The target is an Orf172 DNA-binding domain-containing protein from Betaproteobacteria, with a domain of the bacteriophage T5 type. The sequence used may cover only one domain of it.

Target sequence: MNIGSGQFVYMAMMQDSPYLVKIGHSHNPIDRERSLFDAGVPEPYHMLHVWEVHDMLHVEKGVIHPWLERFRNIYRKEIFHLDAIYPDLIDPEIWDSINGLNLANKLSGAIDDYLKQRNIAYQRVWYNDLERYDAAIQEQKKSS

The binder is a nanobody, numbered sequentially along its chain.

Starting sequence: EVQLVESGGGLVQAGGSLRLSCVASGISNSLRFMAWYRQPPGNERDWVATILFGTTKYADSVKGRFTVSRDNAKNTLYLQMNSLEPEDTATYYCWDILQDIWGQGTLVTVSS

Modelled complex:
């Protein structure tokens, strides 16, 4: 199934905050990654998982965020606590950064399952494909 | 489906060099969250090096001797191993952390 909507929901993480994920939306996740750092955050966000969907605002704000509400950071609305979602899956013998990536992977699978349960069409989109998508957009900007 | 295939292992004398390759096929995340581990005979897997968030880090035992690099056009992660010691004898594995996929491993034997 190829959606082709140009509407994406993403999960992103900062290196030094491995138990926090940002779940947001964008028409261009690679550009969003750049602009998030330009917004004066202390370090870059890195896109971990991306879903192309038919209605990114609904999927983010109407489906995923309400489903994860009790794990939402009280000050930063789009930030969720992986260590609260999966407290029993943290391995104290490995690095926090590896634990964080493992928990993010687990949550991404849970998001897949929840979208399927809700009959919401989606397609996983990989970083290399997003890079090509961004490059095409940037090239078009040069010619206008 | 993502697959990782390591290669480049073999027998080498102490003080020698080898370059290991880890080729990723299928869906790729640009090799952004990768690790090299090794398993000495009869022992558990030990961390060797990590690429995380664009930063490369090394275990103290290999710092200055081993170098990780990438060729994104070939979807290949490399481990350049110099000044090899018998204690480096192990099966070397690459790991795609974000997809939780391991390669089959490649054996490195360093003789005295």

The site on the target spans strand residues Met13 and His46 to His49, a helical face with Ile98, Leu101 and Asn105 beside loop residue Trp95, and a stretch from Trp126 to Glu131. All structures here are computed, and each reported shift in binding is a prediction, not a measurement. Each variant is built on and compared with the baseline, the best design so far.

The first variant combines N29W and L98K. In the binder, Asn29 of CDR1 grazes target Trp126, Tyr127 and Asn128, while Leu98 of CDR3 rests against target Leu48 and His49, its backbone hydrogen-bonded to Asn105. With both changes, binding is expected to fall far below the baseline. No reliable pose emerges. A charge against Leu48 or a bulky ring in CDR1 could each be responsible, and neither change is kept.

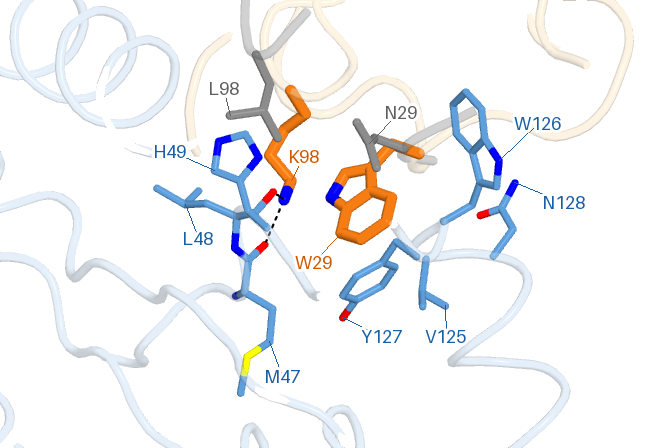
N29W and L98K near target Leu48, His49 and Trp126 to Asn128, with old side chains in gray, new ones in orange and target residues in blue. In every panel, a dashed line is a polar contact in that particular model; the text goes by what most predictions agree on, which may be fewer bonds.

Next come S28D and F53H. Binder Ser28 skims target Trp126 to Asn128, and Phe53 of CDR2 lies against target Met13, Gln15 and His46. Carrying this pair, the modelled complex appears about as stable as the baseline. Asp28 meets Trp126, while His53 retains only His46. Binder Asn29 and Thr55 gain hydrogen bonds to target Asn128 and Gln15, but binder Ser30 loses one to Glu131. Gains and losses may cancel, and the baseline stands.

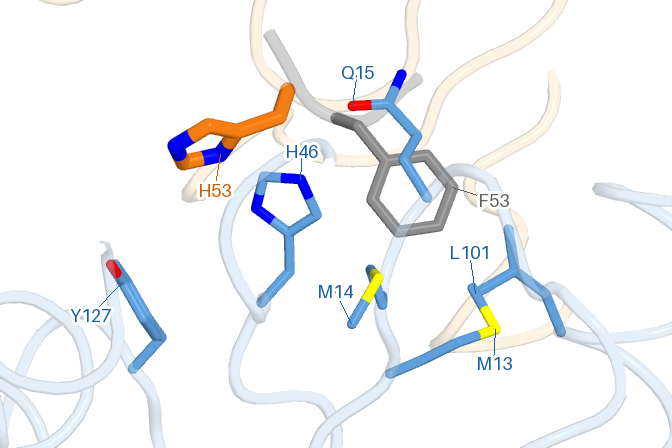
F53H with target Met13, Gln15 and His46.

L52I alters a CDR2 leucine that contacts target Ile98. Once it is introduced, the predicted interaction is essentially unaltered. The isoleucine touches both Ile98 and Leu101, so this hydrophobic face seems to accept either shape. Leucine stays.

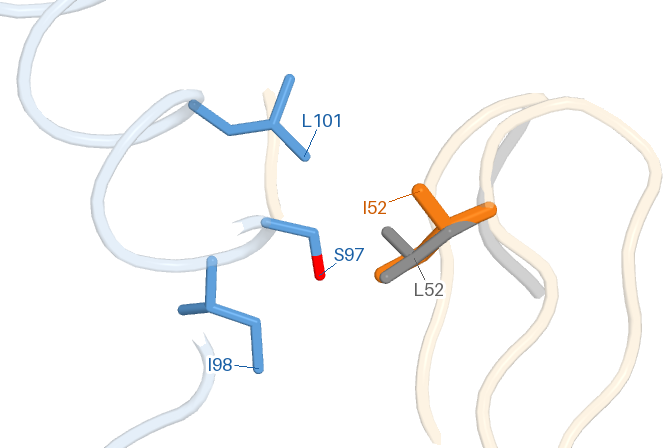
L52I beside target Ile98 and Leu101.

S30G and T50M are made together. Binder Ser30 hydrogen-bonds to target Asn128 and Glu131, and Thr50 of CDR2 hardly reaches target Trp95. The pair is flagged as probably tighter than the baseline. Gly30 gives up the serine's bonds and only brushes Tyr127, while Met50 settles against target Trp95 and Ile98. A longer nonpolar side chain covering that patch is a plausible reason, though the changes are not tested separately. Both enter the baseline.

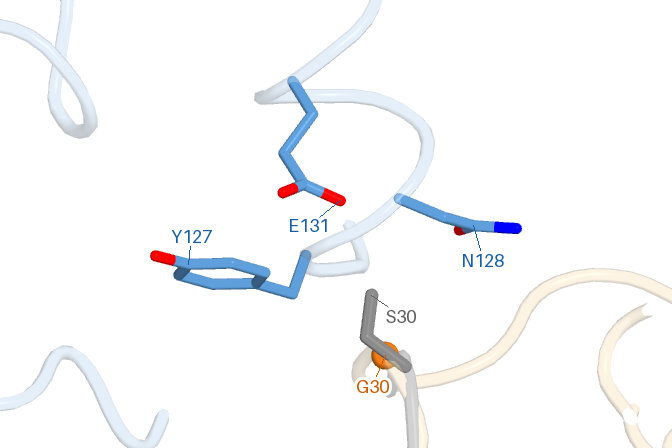
S30G near target Tyr127, Asn128 and Glu131.

G30R replaces the new glycine, which has just that faint contact with target Tyr127. The prediction is affinity-neutral. Arg30 lies along Tyr127, Asn128 and Glu131 and forms a salt bridge with the last. The cost of desolvating and ordering a long charged side chain may offset these contacts. Glycine remains.

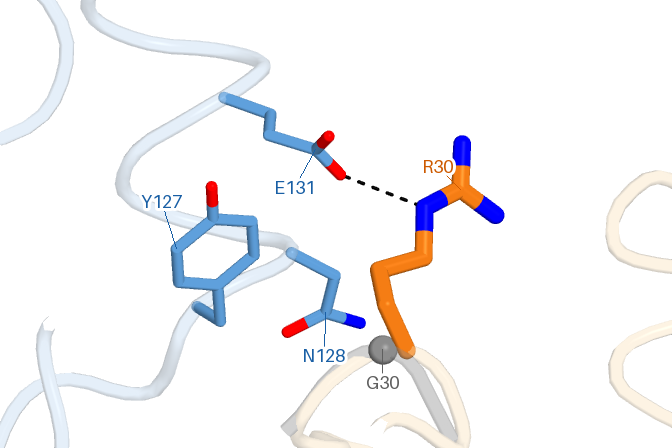
G30R with target Tyr127, Asn128 and Glu131.

L52D and F53M both fall in CDR2. Leu52 touches target Ile98, and Phe53 now contacts Leu101 as well as Met13, Gln15 and His46. Together the changes likely leave complex formation unaffected. Asp52 makes no lasting contact and Met53 keeps only His46, so the contacts do not explain why the prediction holds level. Neither is adopted.

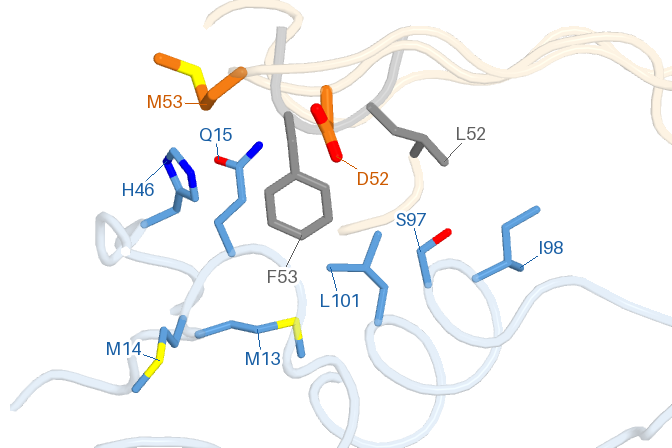
L52D and F53M near target Met13, Gln15, His46, Ile98 and Leu101.

S28E changes the CDR1 serine at the edge of target Trp126 to Asn128. With this variant, binding is expected to increase over the baseline. Glu28 lies against Trp126 and Asn128, forms backbone-to-backbone hydrogen bonds with Tyr127 and Asn128, and adds another hydrogen bond to Asn128. Binder Ile27 loses its packing against Trp126. Glutamate's reach may help seat the loop, since the shorter aspartate brought no gain, albeit in a paired variant. S28E is carried forward.

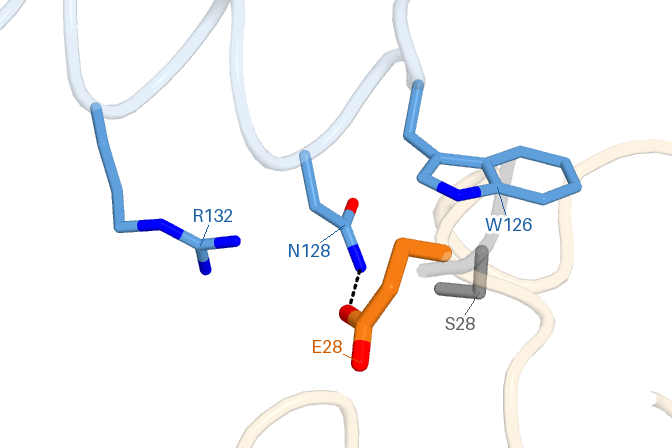
S28E with target Trp126, Asn128 and Arg132.

R32Y is paired with F53G. Arg32 of CDR1 hydrogen-bonds to the backbone of target Met47 and leans on Tyr127, while binder Phe53 covers Met13, Gln15 and His46. Carrying both changes, the predicted complex appears far less stable than the baseline. The binder cannot be placed with confidence. Two likely anchors disappear at once, so their shares of the loss are unknown. Both changes are dropped.

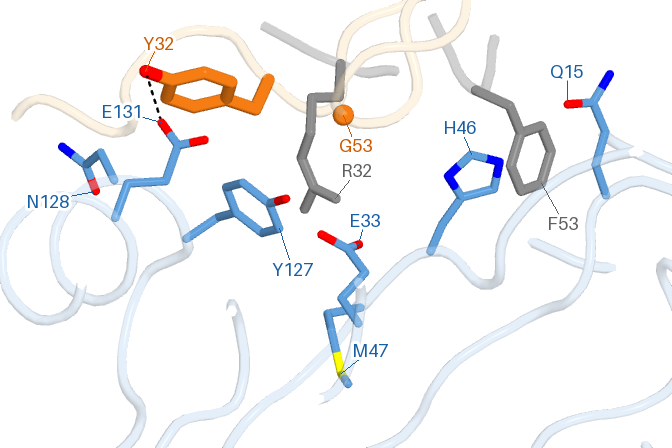
R32Y and F53G near target Gln15, His46, Met47 and Tyr127.

G26N is combined with F53M. Gly26 of CDR1 grazes target Trp126, and binder Phe53 has the same three partners. Once these are introduced, the modelled interaction weakens. Asn26 finds no stable partner, Met53 holds only His46, and binder Glu28 loses hydrogen bonds to Tyr127 and Asn128. F53M appeared in a level variant earlier, which casts suspicion on Asn26, but the baseline has since changed. The pair is not kept.

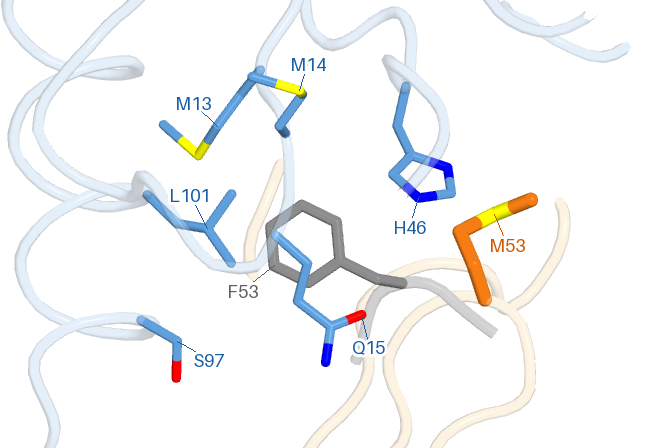
F53M with target Met13, Gln15 and His46.

F53T alone replaces the binder ring that spans target Met13, Gln15 and His46. It is flagged as probably much looser than the baseline. Thr53 hydrogen-bonds to Gln15 and touches His46 but leaves Met13, and binder Glu28 loosens its hold on Asn128. Histidine and methionine also left Met13 in level variants, so that loss alone is not the explanation. Threonine may be too short or awkwardly branched here. Phenylalanine stays.

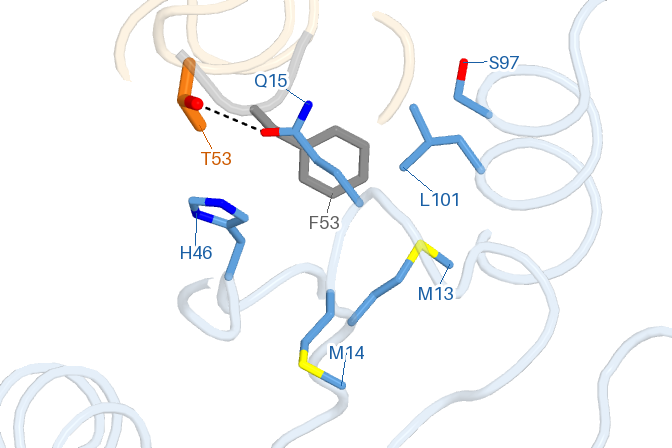
F53T with target Met13, Gln15 and His46.

E28T changes the binder glutamate that engages target Trp126, Tyr127 and Asn128. The prediction is affinity-reducing. Thr28 keeps the hydrogen bonds to Asn128 but loses the Trp126 contact and the backbone bond to Tyr127. Binder Ile27 and Asn29 pick up those partners, apparently without making up the difference. This again suggests that length helps at position 28, and Glu28 is retained.

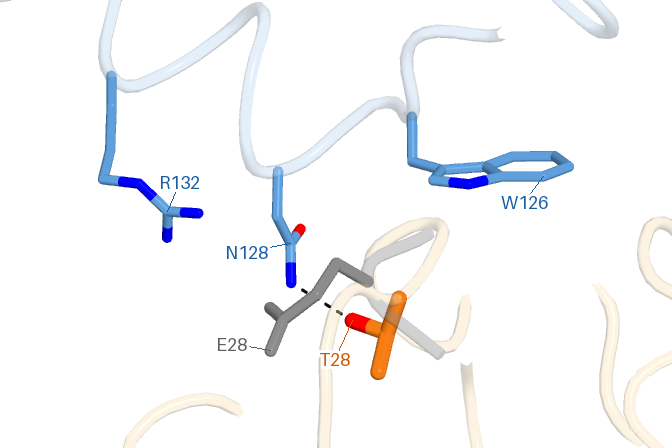
E28T with target Trp126, Asn128 and Arg132.

R32P replaces the binder arginine that reaches the target's Met47 backbone and Tyr127 ring. It likely disfavors complex formation strongly, and no dependable pose results. Proline cannot donate a hydrogen bond and may also distort CDR1. Together with the tyrosine variant, this points to Arg32 as an anchor, and it stays.

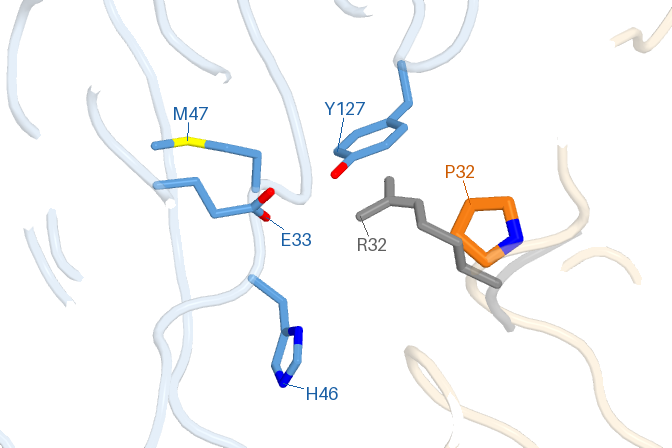
R32P near target His46, Met47 and Tyr127.

I27S is made with I97F. Binder Ile27 only skirts target Trp126, while Ile97 of CDR3 contacts target Ile98 and Leu101 and bonds to Asn105 through its backbone. With this variant, binding is expected to stay level. Ser27 touches Trp126 and hydrogen-bonds to target Asp129. Phe97 trades Ile98 for packing against Asn102 and Asn105, while binder Glu28 loses several contacts. The interface seems rearranged without net benefit, and the baseline stands.

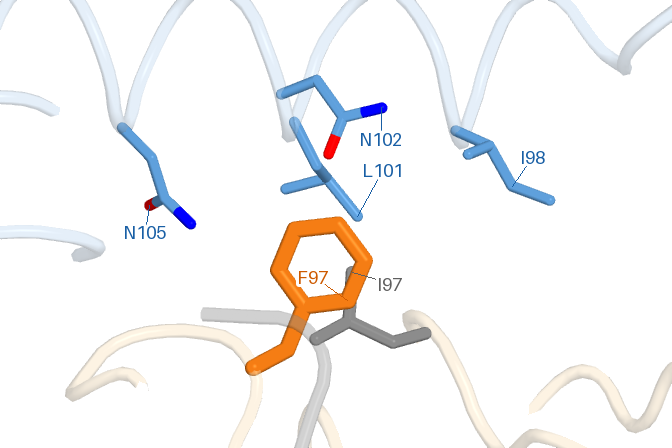
I97F with target Ile98, Leu101, Asn102 and Asn105.

L98I alters the CDR3 leucine seated against target Leu48 and His49. Carrying it, the modelled complex appears far less stable than the baseline. The isoleucine keeps the backbone bond to Asn105 but loses both packing partners. The two residues are isomers, so shape is the likely cause: branching next to the backbone seems to spoil the fit. Leucine is kept.

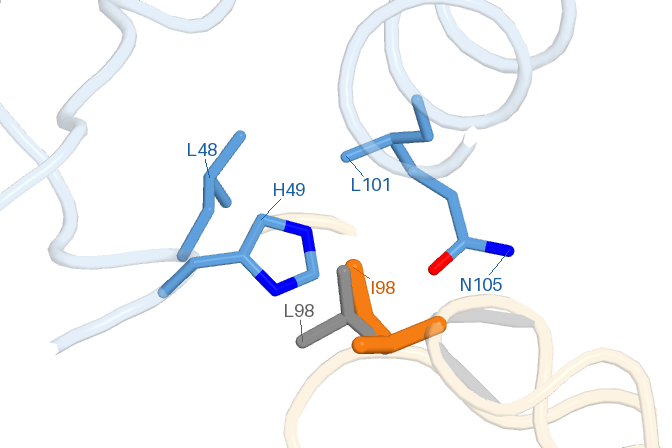
L98I with target Leu48, His49 and Asn105.

Q99L changes a CDR3 glutamine lying against target Trp126. Once it is introduced, the predicted interaction strengthens. Leu99 touches the same ring, and a nonpolar side chain probably suits the indole surface better than an amide does. The gain comes although binder Leu52 leaves target Ile98 and binder Ile97 loses its backbone bond to Asn105. Q99L joins the baseline.

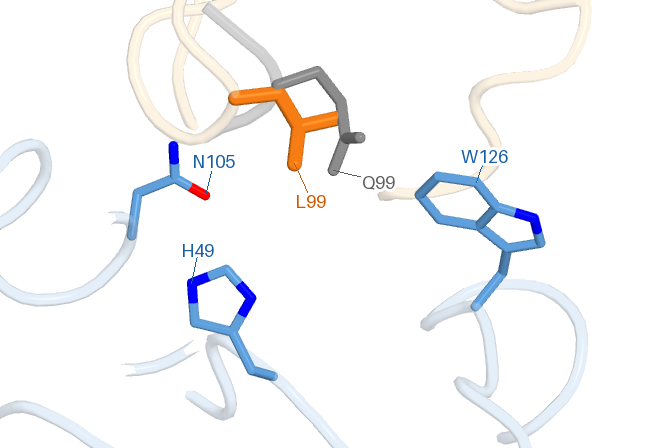
Q99L with target His49, Asn105 and Trp126.

The best design overall carries S28E, S30G, T50M and Q99L. Its interface is modelled with confidence, and it is predicted to bind far better than the starting nanobody.

Final sequence: EVQLVESGGGLVQAGGSLRLSCVASGIENGLRFMAWYRQPPGNERDWVAMILFGTTKYADSVKGRFTVSRDNAKNTLYLQMNSLEPEDTATYYCWDILLDIWGQGTLVTVSS

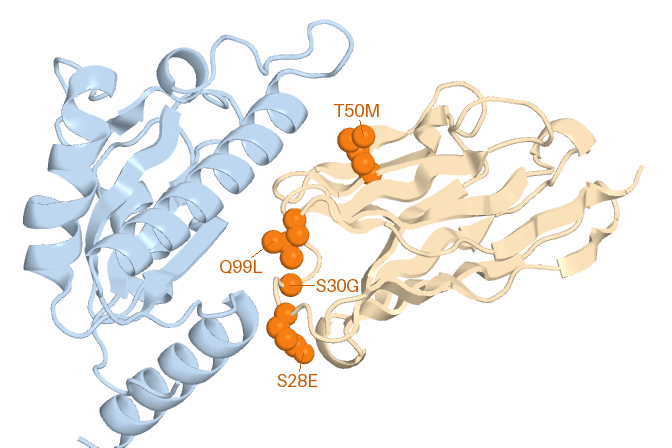
The final complex, with the target in pale blue, the binder in pale orange and the side chains changed by S28E, S30G, T50M and Q99L marked as orange spheres.

For this target, the predictions favor keeping three binder anchors: Arg32 against the target's Met47 backbone and Tyr127, Phe53 over Met13, Gln15 and His46, and Leu98 fitted to Leu48 and His49. They favor glutamate at binder position 28, along target Trp126 to Asn128, and leucine at 99, against Trp126. Methionine at 50, covering target Trp95 and Ile98, also looks useful, though it is tested only alongside Gly30.

Binder positions 30 and 52 appear tolerant, and an added salt bridge at 30 brings no predicted gain. The predictions argue against proline at 32 and against beta-branched replacements, namely threonine at 28 or 53 and isoleucine at 98. Even a swap between two hydrophobic residues can be costly where the fit depends on shape.